The starting design is a 71-residue helical minibinder set against an RNA 2',3'-cyclic phosphodiesterase from an Acidimicrobiia bacterium. Its first helix lies by the target's R3, while its fourth helix and the loop before it bring acidic and hydrophobic side chains to a surface rich in arginine.

Target sequence: MPRLFLAVFPPMEVVELLGGLERPEVEGLRWTVPEQWHITLRFLGEAEQGEVEDSLQGFRGLASTVRLGPASRRLGARVLVLPAEGLSELAAEVEARTASIGQPPDRRDFSGHLTLARARKRVPGTVVAQPFESEFLATELWLVSSQLRPDGARYTRLSHWPLMEKG

Starting design: QLSASKAEQIARFFESLAESTDSEEYREKFRQLAERAASGDISSVLEFFFDELVDPVDDDEFVWLARMLEE

Predicted starting complex, target first:
């Protein structure tokens, strides 16, 4: 059974800006690559693709303005992220539609983020608080599969739903 | 406890990884971590995971586990 999550992806112009961040090599710190950059709205874990797609049939969530930044920060000791604001309502709607599928929803409040790096022990202070500020309209919700491989996870975009512009 | 103890949640996390990996080597290691977590050996399980087994785990799973440590 595939491992699935629901996410939005930055558009190419934001991906290009993200590529401009400094990424010094530090022992025990691994930077994510452009193919991995996303903001998860709902992590499902092992789930049936068709069941998820059925639960989202006709989904018409509102397009959301996503604000990345204003700087990188730690999310816990071992993760470096860019905060991502603007997705809480969309995440709540997605969670409500999929609450019975896969892993139970996280009981914590939604904290949107784009993961920049992972540390074996602690993200070094020298890479924290790098300024980055960008904004984009999220116009698609994606269902994504994750294949766990020895050299890192691979993400495959499976299905998507258009998000509606506010009239 | 809304669903399960912290140890049970961490054990199920590693069981799920074991079921999903293509690697027989990593499958066996994740199963062993699940068993140790279920027996309450959380600190050493997490140290071993972060030292040796992080690469096959996707970022969302890594974040989930890392946040469990902060609760």
């Amino acid at each position: 059974m595939p491992r699935l999550f629901l996410a939005v992806f930055p558009p190419m112009e934001v991906v290009e800006l993200l590529g401009g961040l400094e990424r010094p090599e530090v022992e025990g710190l691994r930077w994510t690559v452009p193919e991995q950059w996303h903001i998860t709205l709902r992590f499902l874990g092992e789930a049936e693709q068709g069941e998820v797609e059925d639960s989202l049939q006709g989904f018409r969530g509102l397009a959301s303005t996503v604000r990345l930044g204003p700087a990188s920060r730690r999310l816990g000791a071992r993760v470096l992220v860019l905060p991502a604001e603007g997705l809480s309502e969309l995440a709540a709607e997605v969670e409500a539609r999929t609450a019975s599928i896969g892993q139970p929803p996280d009981r914590r409040d939604f904290s949107g983020h784009l993961t920049l790096a992972r540390a074996r022990k602690r993200v070094p202070g020298t890479v924290v608080a790098q300024p980055f500020e960008s904004e984009f309209l999220a116009t698609e919700l994606w269902l994504v599969s994750s294949q766990l491989r020895p050299d890192g996870a691979r993400y495959t975009r499976l299905s998507h739903w258009p998000l509606m512009e506010k009239g | 406890q809304l669903s399960a103890s912290k140890a049970e949640q961490i054990a199920r996390f590693f069981e799920s990884l074991a079921e999903s990996t293509d690697s027989e080597e990593y499958r066996e290691k994740f199963r062993q971590l699940a068993e140790r977590a279920a027996s309450g050996d959380i600190s050493s399980v997490l140290e071993f995971f972060f030292d040796e087994l992080v690469d096959p785990v996707d970022d969302d799973e890594f974040v989930w586990l890392a946040r469990m440590l902060e609760e």

Every structure and every change in binding here is computed, not measured.

Which way does predicted affinity move with S to D at position 16, where the first-helix serine hydrogen-bonds to the target's R3? It stays put. The aspartate gives up those bonds and sits against the target's like-charged E46, at little apparent cost. S16 stays.

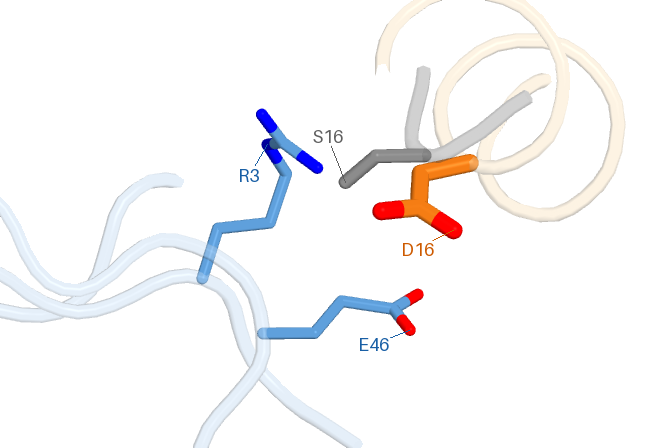
S to D at position 16 near the target's R3 and E46, with the old side chain gray, the new one orange and target residues blue. The close-ups each come from a single predicted structure, whose polar contacts are dashed; only those that persist from model to model count as bonds in the text.

Would F to S at position 62 strengthen the grip, given that this fourth-helix ring rests against the target's R78, V79 and R118? No, the predicted grip weakens. The serine cannot be placed with confidence, but it is probably too small and polar to cover the valine and the arginines' carbon stems. F62 remains.

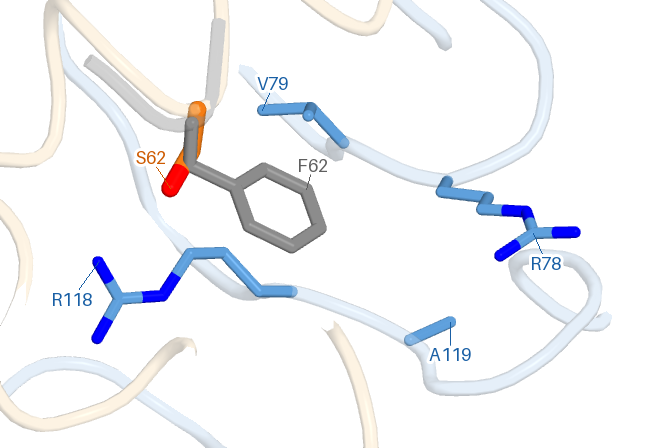
F to S at position 62, with the target's R78, V79, R118 and A119.

Is Y to W at position 26, where the second helix touches the target's P150, predicted to improve on the running best? No, they are roughly equal. Tryptophan finds no lasting contact, though the binder's D55 gains a salt bridge to the target's R118, possibly compensating. The tyrosine is kept.

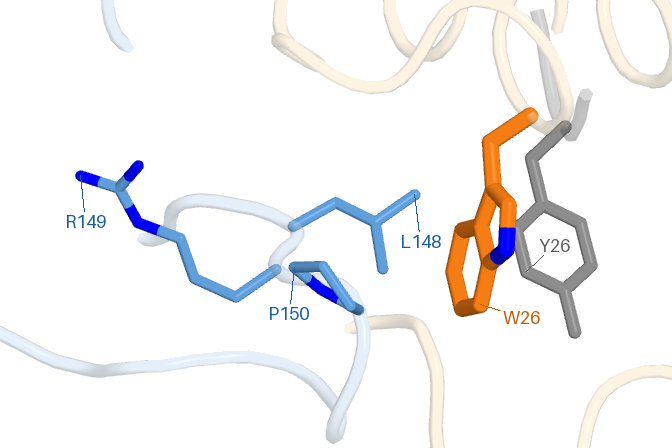
Y to W at position 26, with the target's L148, R149 and P150.

Can we try D to E at position 51, a third-helix residue with a backbone hydrogen bond to the target's R120, without losing binding? Yes, binding is expected to hold steady. The longer acid trades that bond for a salt bridge to the target's K121, apparently an even exchange. D51 stays.

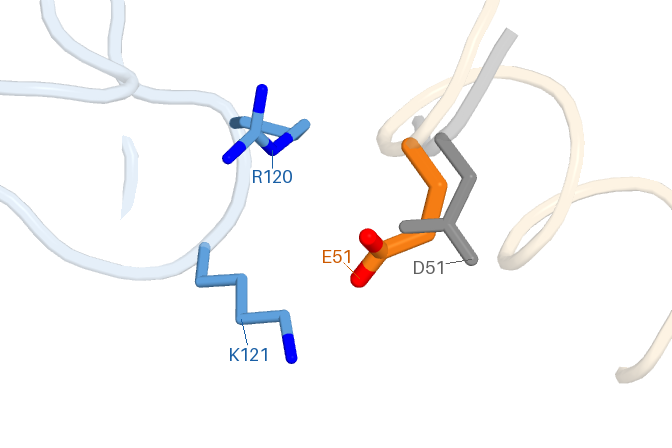
D to E at position 51, with the target's R120 and K121.

Is there any benefit from E to D at position 61, where the fourth-helix glutamate touches the target's F43 and forms a salt bridge with its R3? Yes, a predicted benefit. Aspartate leaves F43 but keeps the bridge, and the binder's D58 now reaches the target's R3 and L148. The shorter acid may let this region settle more closely. This candidate becomes the running best.

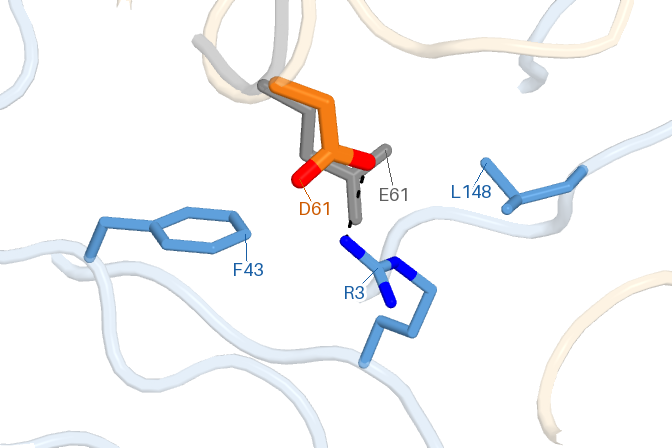
E to D at position 61, with the target's R3, F43 and L148.

Where does affinity go with E to Y at position 71, the binder's last residue, which now has no lasting target contact? Downward, in the prediction. Tyrosine leans on the target's R108, but the binder's S20 and D58 lose their polar links to the target's R3, which may outweigh the gain. E71 is retained.

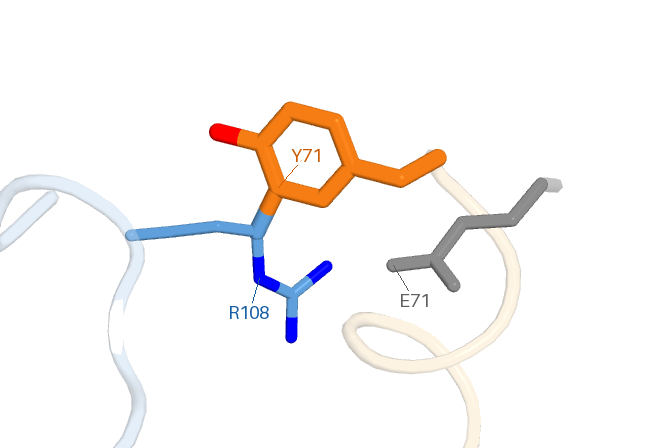
E to Y at position 71, with the target's R108.

Would D to L at position 22, a loop residue hydrogen-bonded to the target's Q147, tighten the hold? No, predicted binding stays about where it was. The leucine's backbone bonds to that of the target's L148, an interaction needing no particular side chain, and the binder's D58 loses its bridge to the target's R3. D22 stays.

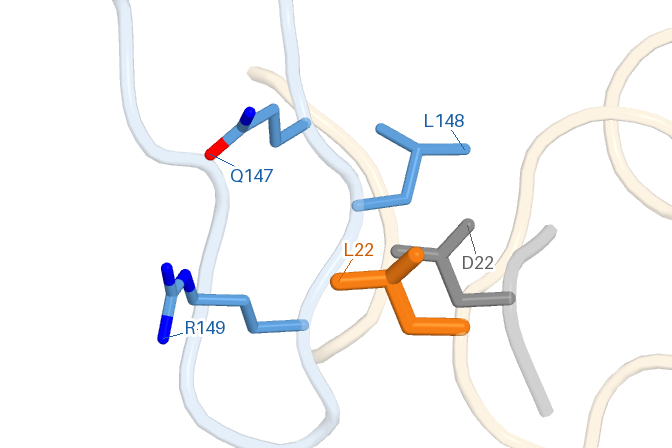
D to L at position 22, with the target's Q147, L148 and R149.

In the fourth helix, V63 rests on the target's V79 and A66 only grazes it. Do V to I at position 63 and A to Q at position 66 together improve on the running best? Yes, they are a predicted improvement. Isoleucine reaches the target's L75 and H113 as well as V79, while glutamine hydrogen-bonds to the target's backbone at L75, A77 and R78. The binder's R67 also gains a salt bridge to the target's D106, though some polar links elsewhere lapse. Fuller packing and a good match to exposed backbone could each help, so neither replacement gets sole credit. Both are carried forward.

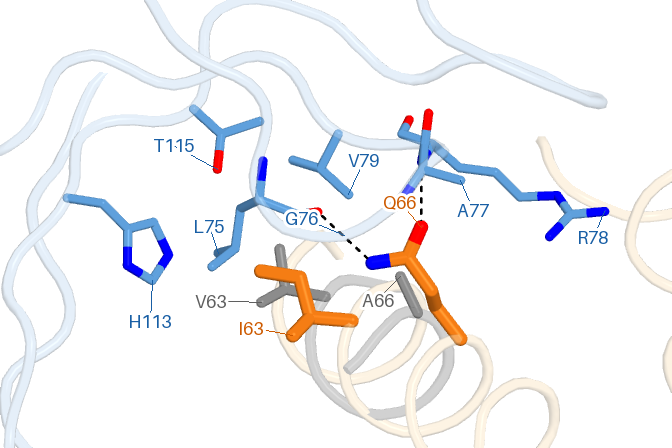
V to I at position 63 and A to Q at position 66, with the target's L75 to V79, H113 and T115.

Is P to A at position 56 safe for binding, when this loop proline only brushes the target's L148, R149 and P150? No, binding is predicted to drop. Alanine just grazes L148, and the binder's D58 stops resting on the target's S146. Proline's rigidity may help shape the loop in this design. It stays.

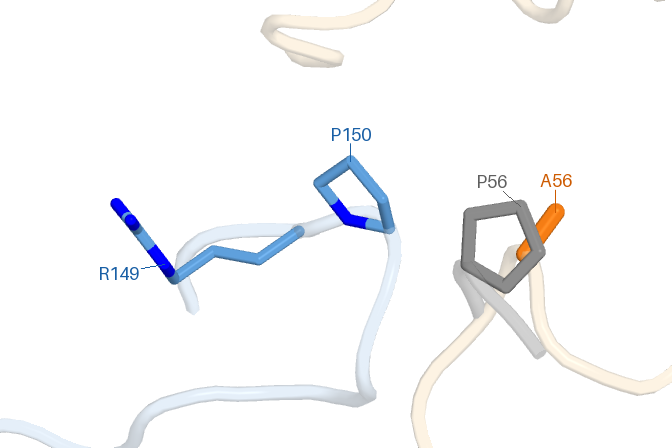
P to A at position 56, with the target's R149 and P150.

Does anything come of T to I at position 21, a loop residue in faint contact with the target's L148? Yes, a predicted gain. Isoleucine settles against the target's L148 and R149, and the binder's S23 and P56 gain contacts along the same target loop. A branched hydrophobic side chain seems to suit this leucine and arginine stem. The candidate takes over as the running best.

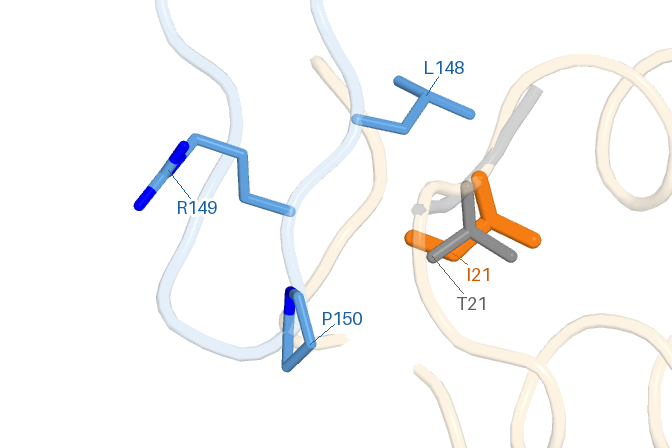
T to I at position 21, with the target's L148, R149 and P150.

Loop residue D58 hydrogen-bonds to the target's S146, touches its Y155 and holds its R118 through the backbone. Which way does affinity move with D to S at position 58? The prediction moves upward. Serine loses S146 but keeps the other contacts, while the binder's L17 and W64 come to rest on the target's R3 and F43, respectively. A smaller, neutral residue may fit more easily beside the binder's own run of acids. S58 is carried forward.

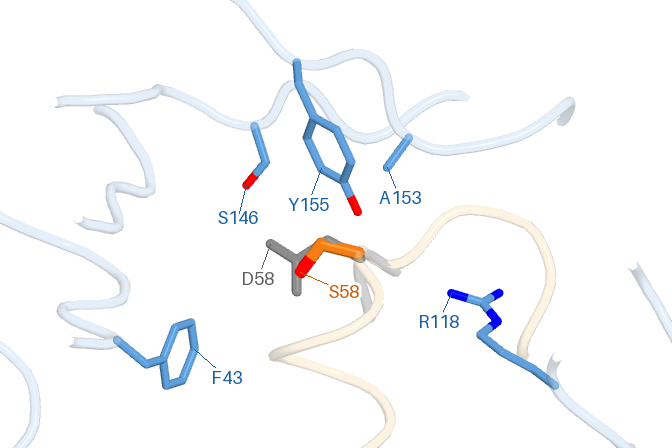
D to S at position 58, with the target's F43, R118, S146, A153 and Y155.

Would P to A at position 56 strengthen the grip in this updated design, where the proline lies against the target's P150? No, predicted binding is about level. Alanine keeps that contact, and the binder's D55 gains contacts with the target's R30 and G152. With I21 and S58 present, the loop may depend less on proline, a reminder that a replacement's effect depends on its surroundings. P56 remains.

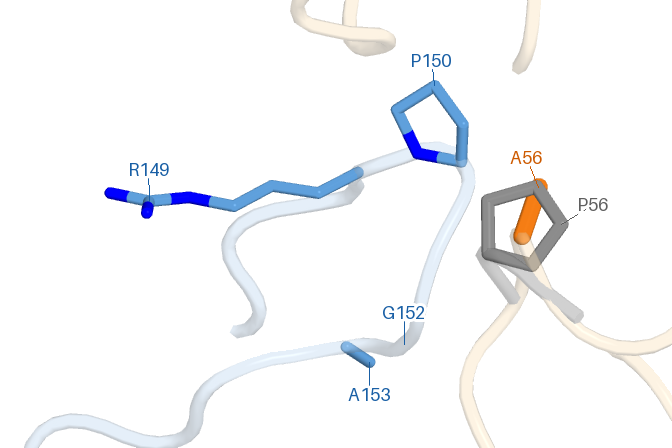
P to A at position 56, with the target's R149, P150, G152 and A153.

Does E to P at position 24, a second-helix site with no steady hold on the target, beat the running best? No, the two are predicted to be roughly equal. Proline makes no lasting contact either, and is often tolerated near the start of a helix. E24 stays.

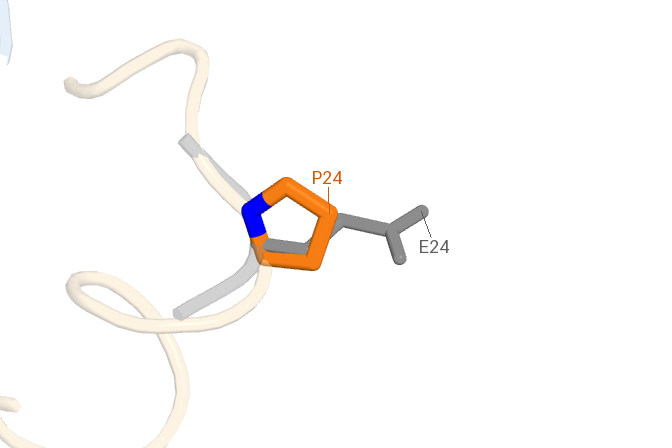
E to P at position 24, with no target residue close enough to draw.

D51 now has a salt bridge to the target's K121 as well as its backbone bond to the target's R120. Can we use D to P at position 51 without losing binding? No, a drop is expected. Proline only skims R120, and the binder's F13 and Q66 lose packing against the target's F43 and R78, respectively. Unlike glutamate, it removes the charge and may distort the helix. The aspartate is kept.

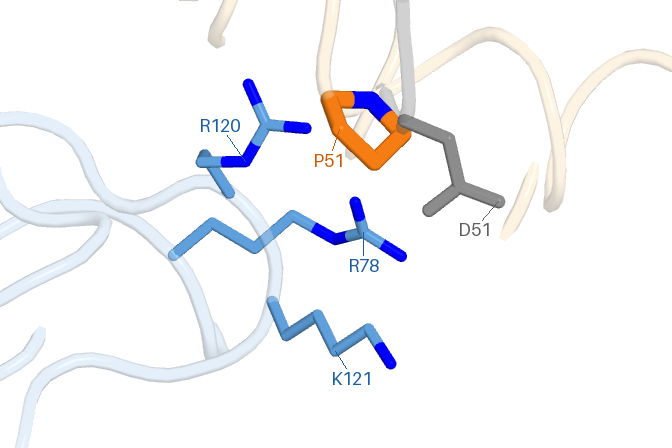
D to P at position 51, with the target's R78, R120 and K121.

Is there a benefit from E to R at position 19, where the first-helix glutamate sits near the target's like-charged E46? Neither benefit nor harm is predicted. Arginine turns the repulsion into a salt bridge, but such pairs often add little when water can screen them. E19 stays.

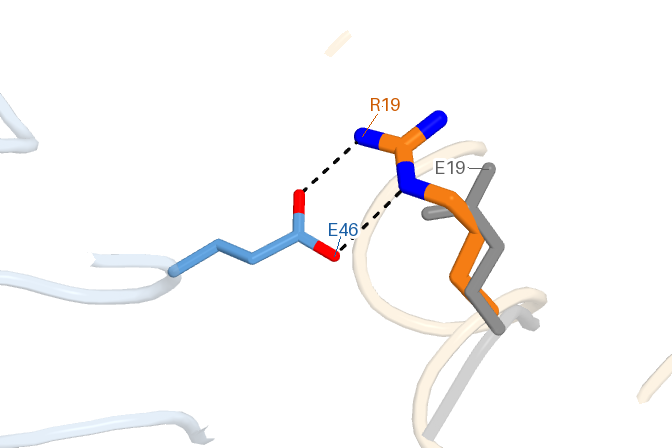
E to R at position 19, with the target's E46.

How does affinity respond to I to W at position 21, where isoleucine nestles against the target's L148 and R149? It is predicted to fall. Tryptophan keeps both and adds the target's P150, but the binder's S23 loses its own contact there. The large ring may crowd a site that isoleucine fills better than threonine did. I21 stays.

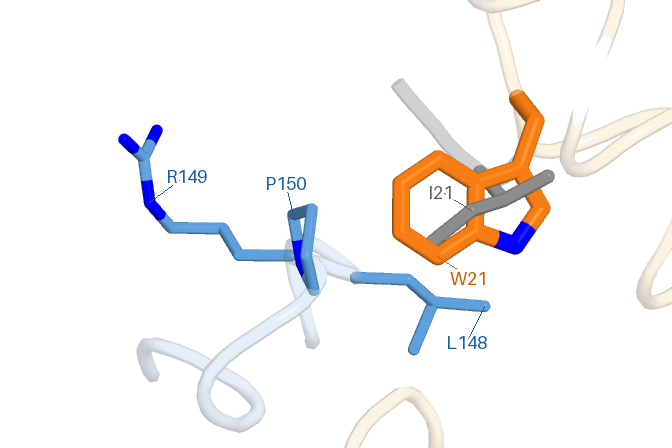
I to W at position 21, with the target's L148, R149 and P150.

The best design overall carries I21, S58, D61, I63 and Q66. Its interface is modelled with confidence, and it is predicted to bind far better than the start.

Final design: QLSASKAEQIARFFESLAESIDSEEYREKFRQLAERAASGDISSVLEFFFDELVDPVSDDDFIWLQRMLEE

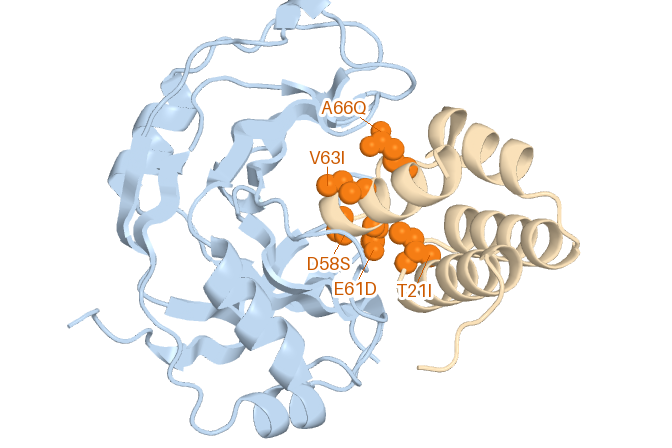
The final complex, with the target pale blue, the binder pale orange and the side chains that differ from the start as orange spheres.

For this target, the predictions favor a binder anchored by its fourth helix. That means a large hydrophobic ring at position 62 against the target's R78, V79 and R118, and a short acid at 61 facing the target's R3. Isoleucine at 63 and glutamine at 66, tested only together, supply packing and hydrogen bonds along the target's L75 to V79. In the binder's loops, the predictions favor a medium-sized hydrophobic residue at 21 beside the target's L148 and R149, and a small neutral one at 58, whose backbone holds the target's R118. Position 51 suits either acid near the target's K121.

The replacements to avoid are serine at 62, proline at 51, tryptophan at 21 and tyrosine at 71, while proline is the safer choice at 56. Those tried at 16, 19, 22, 24 and 26 make little predicted difference, even when one adds a salt bridge.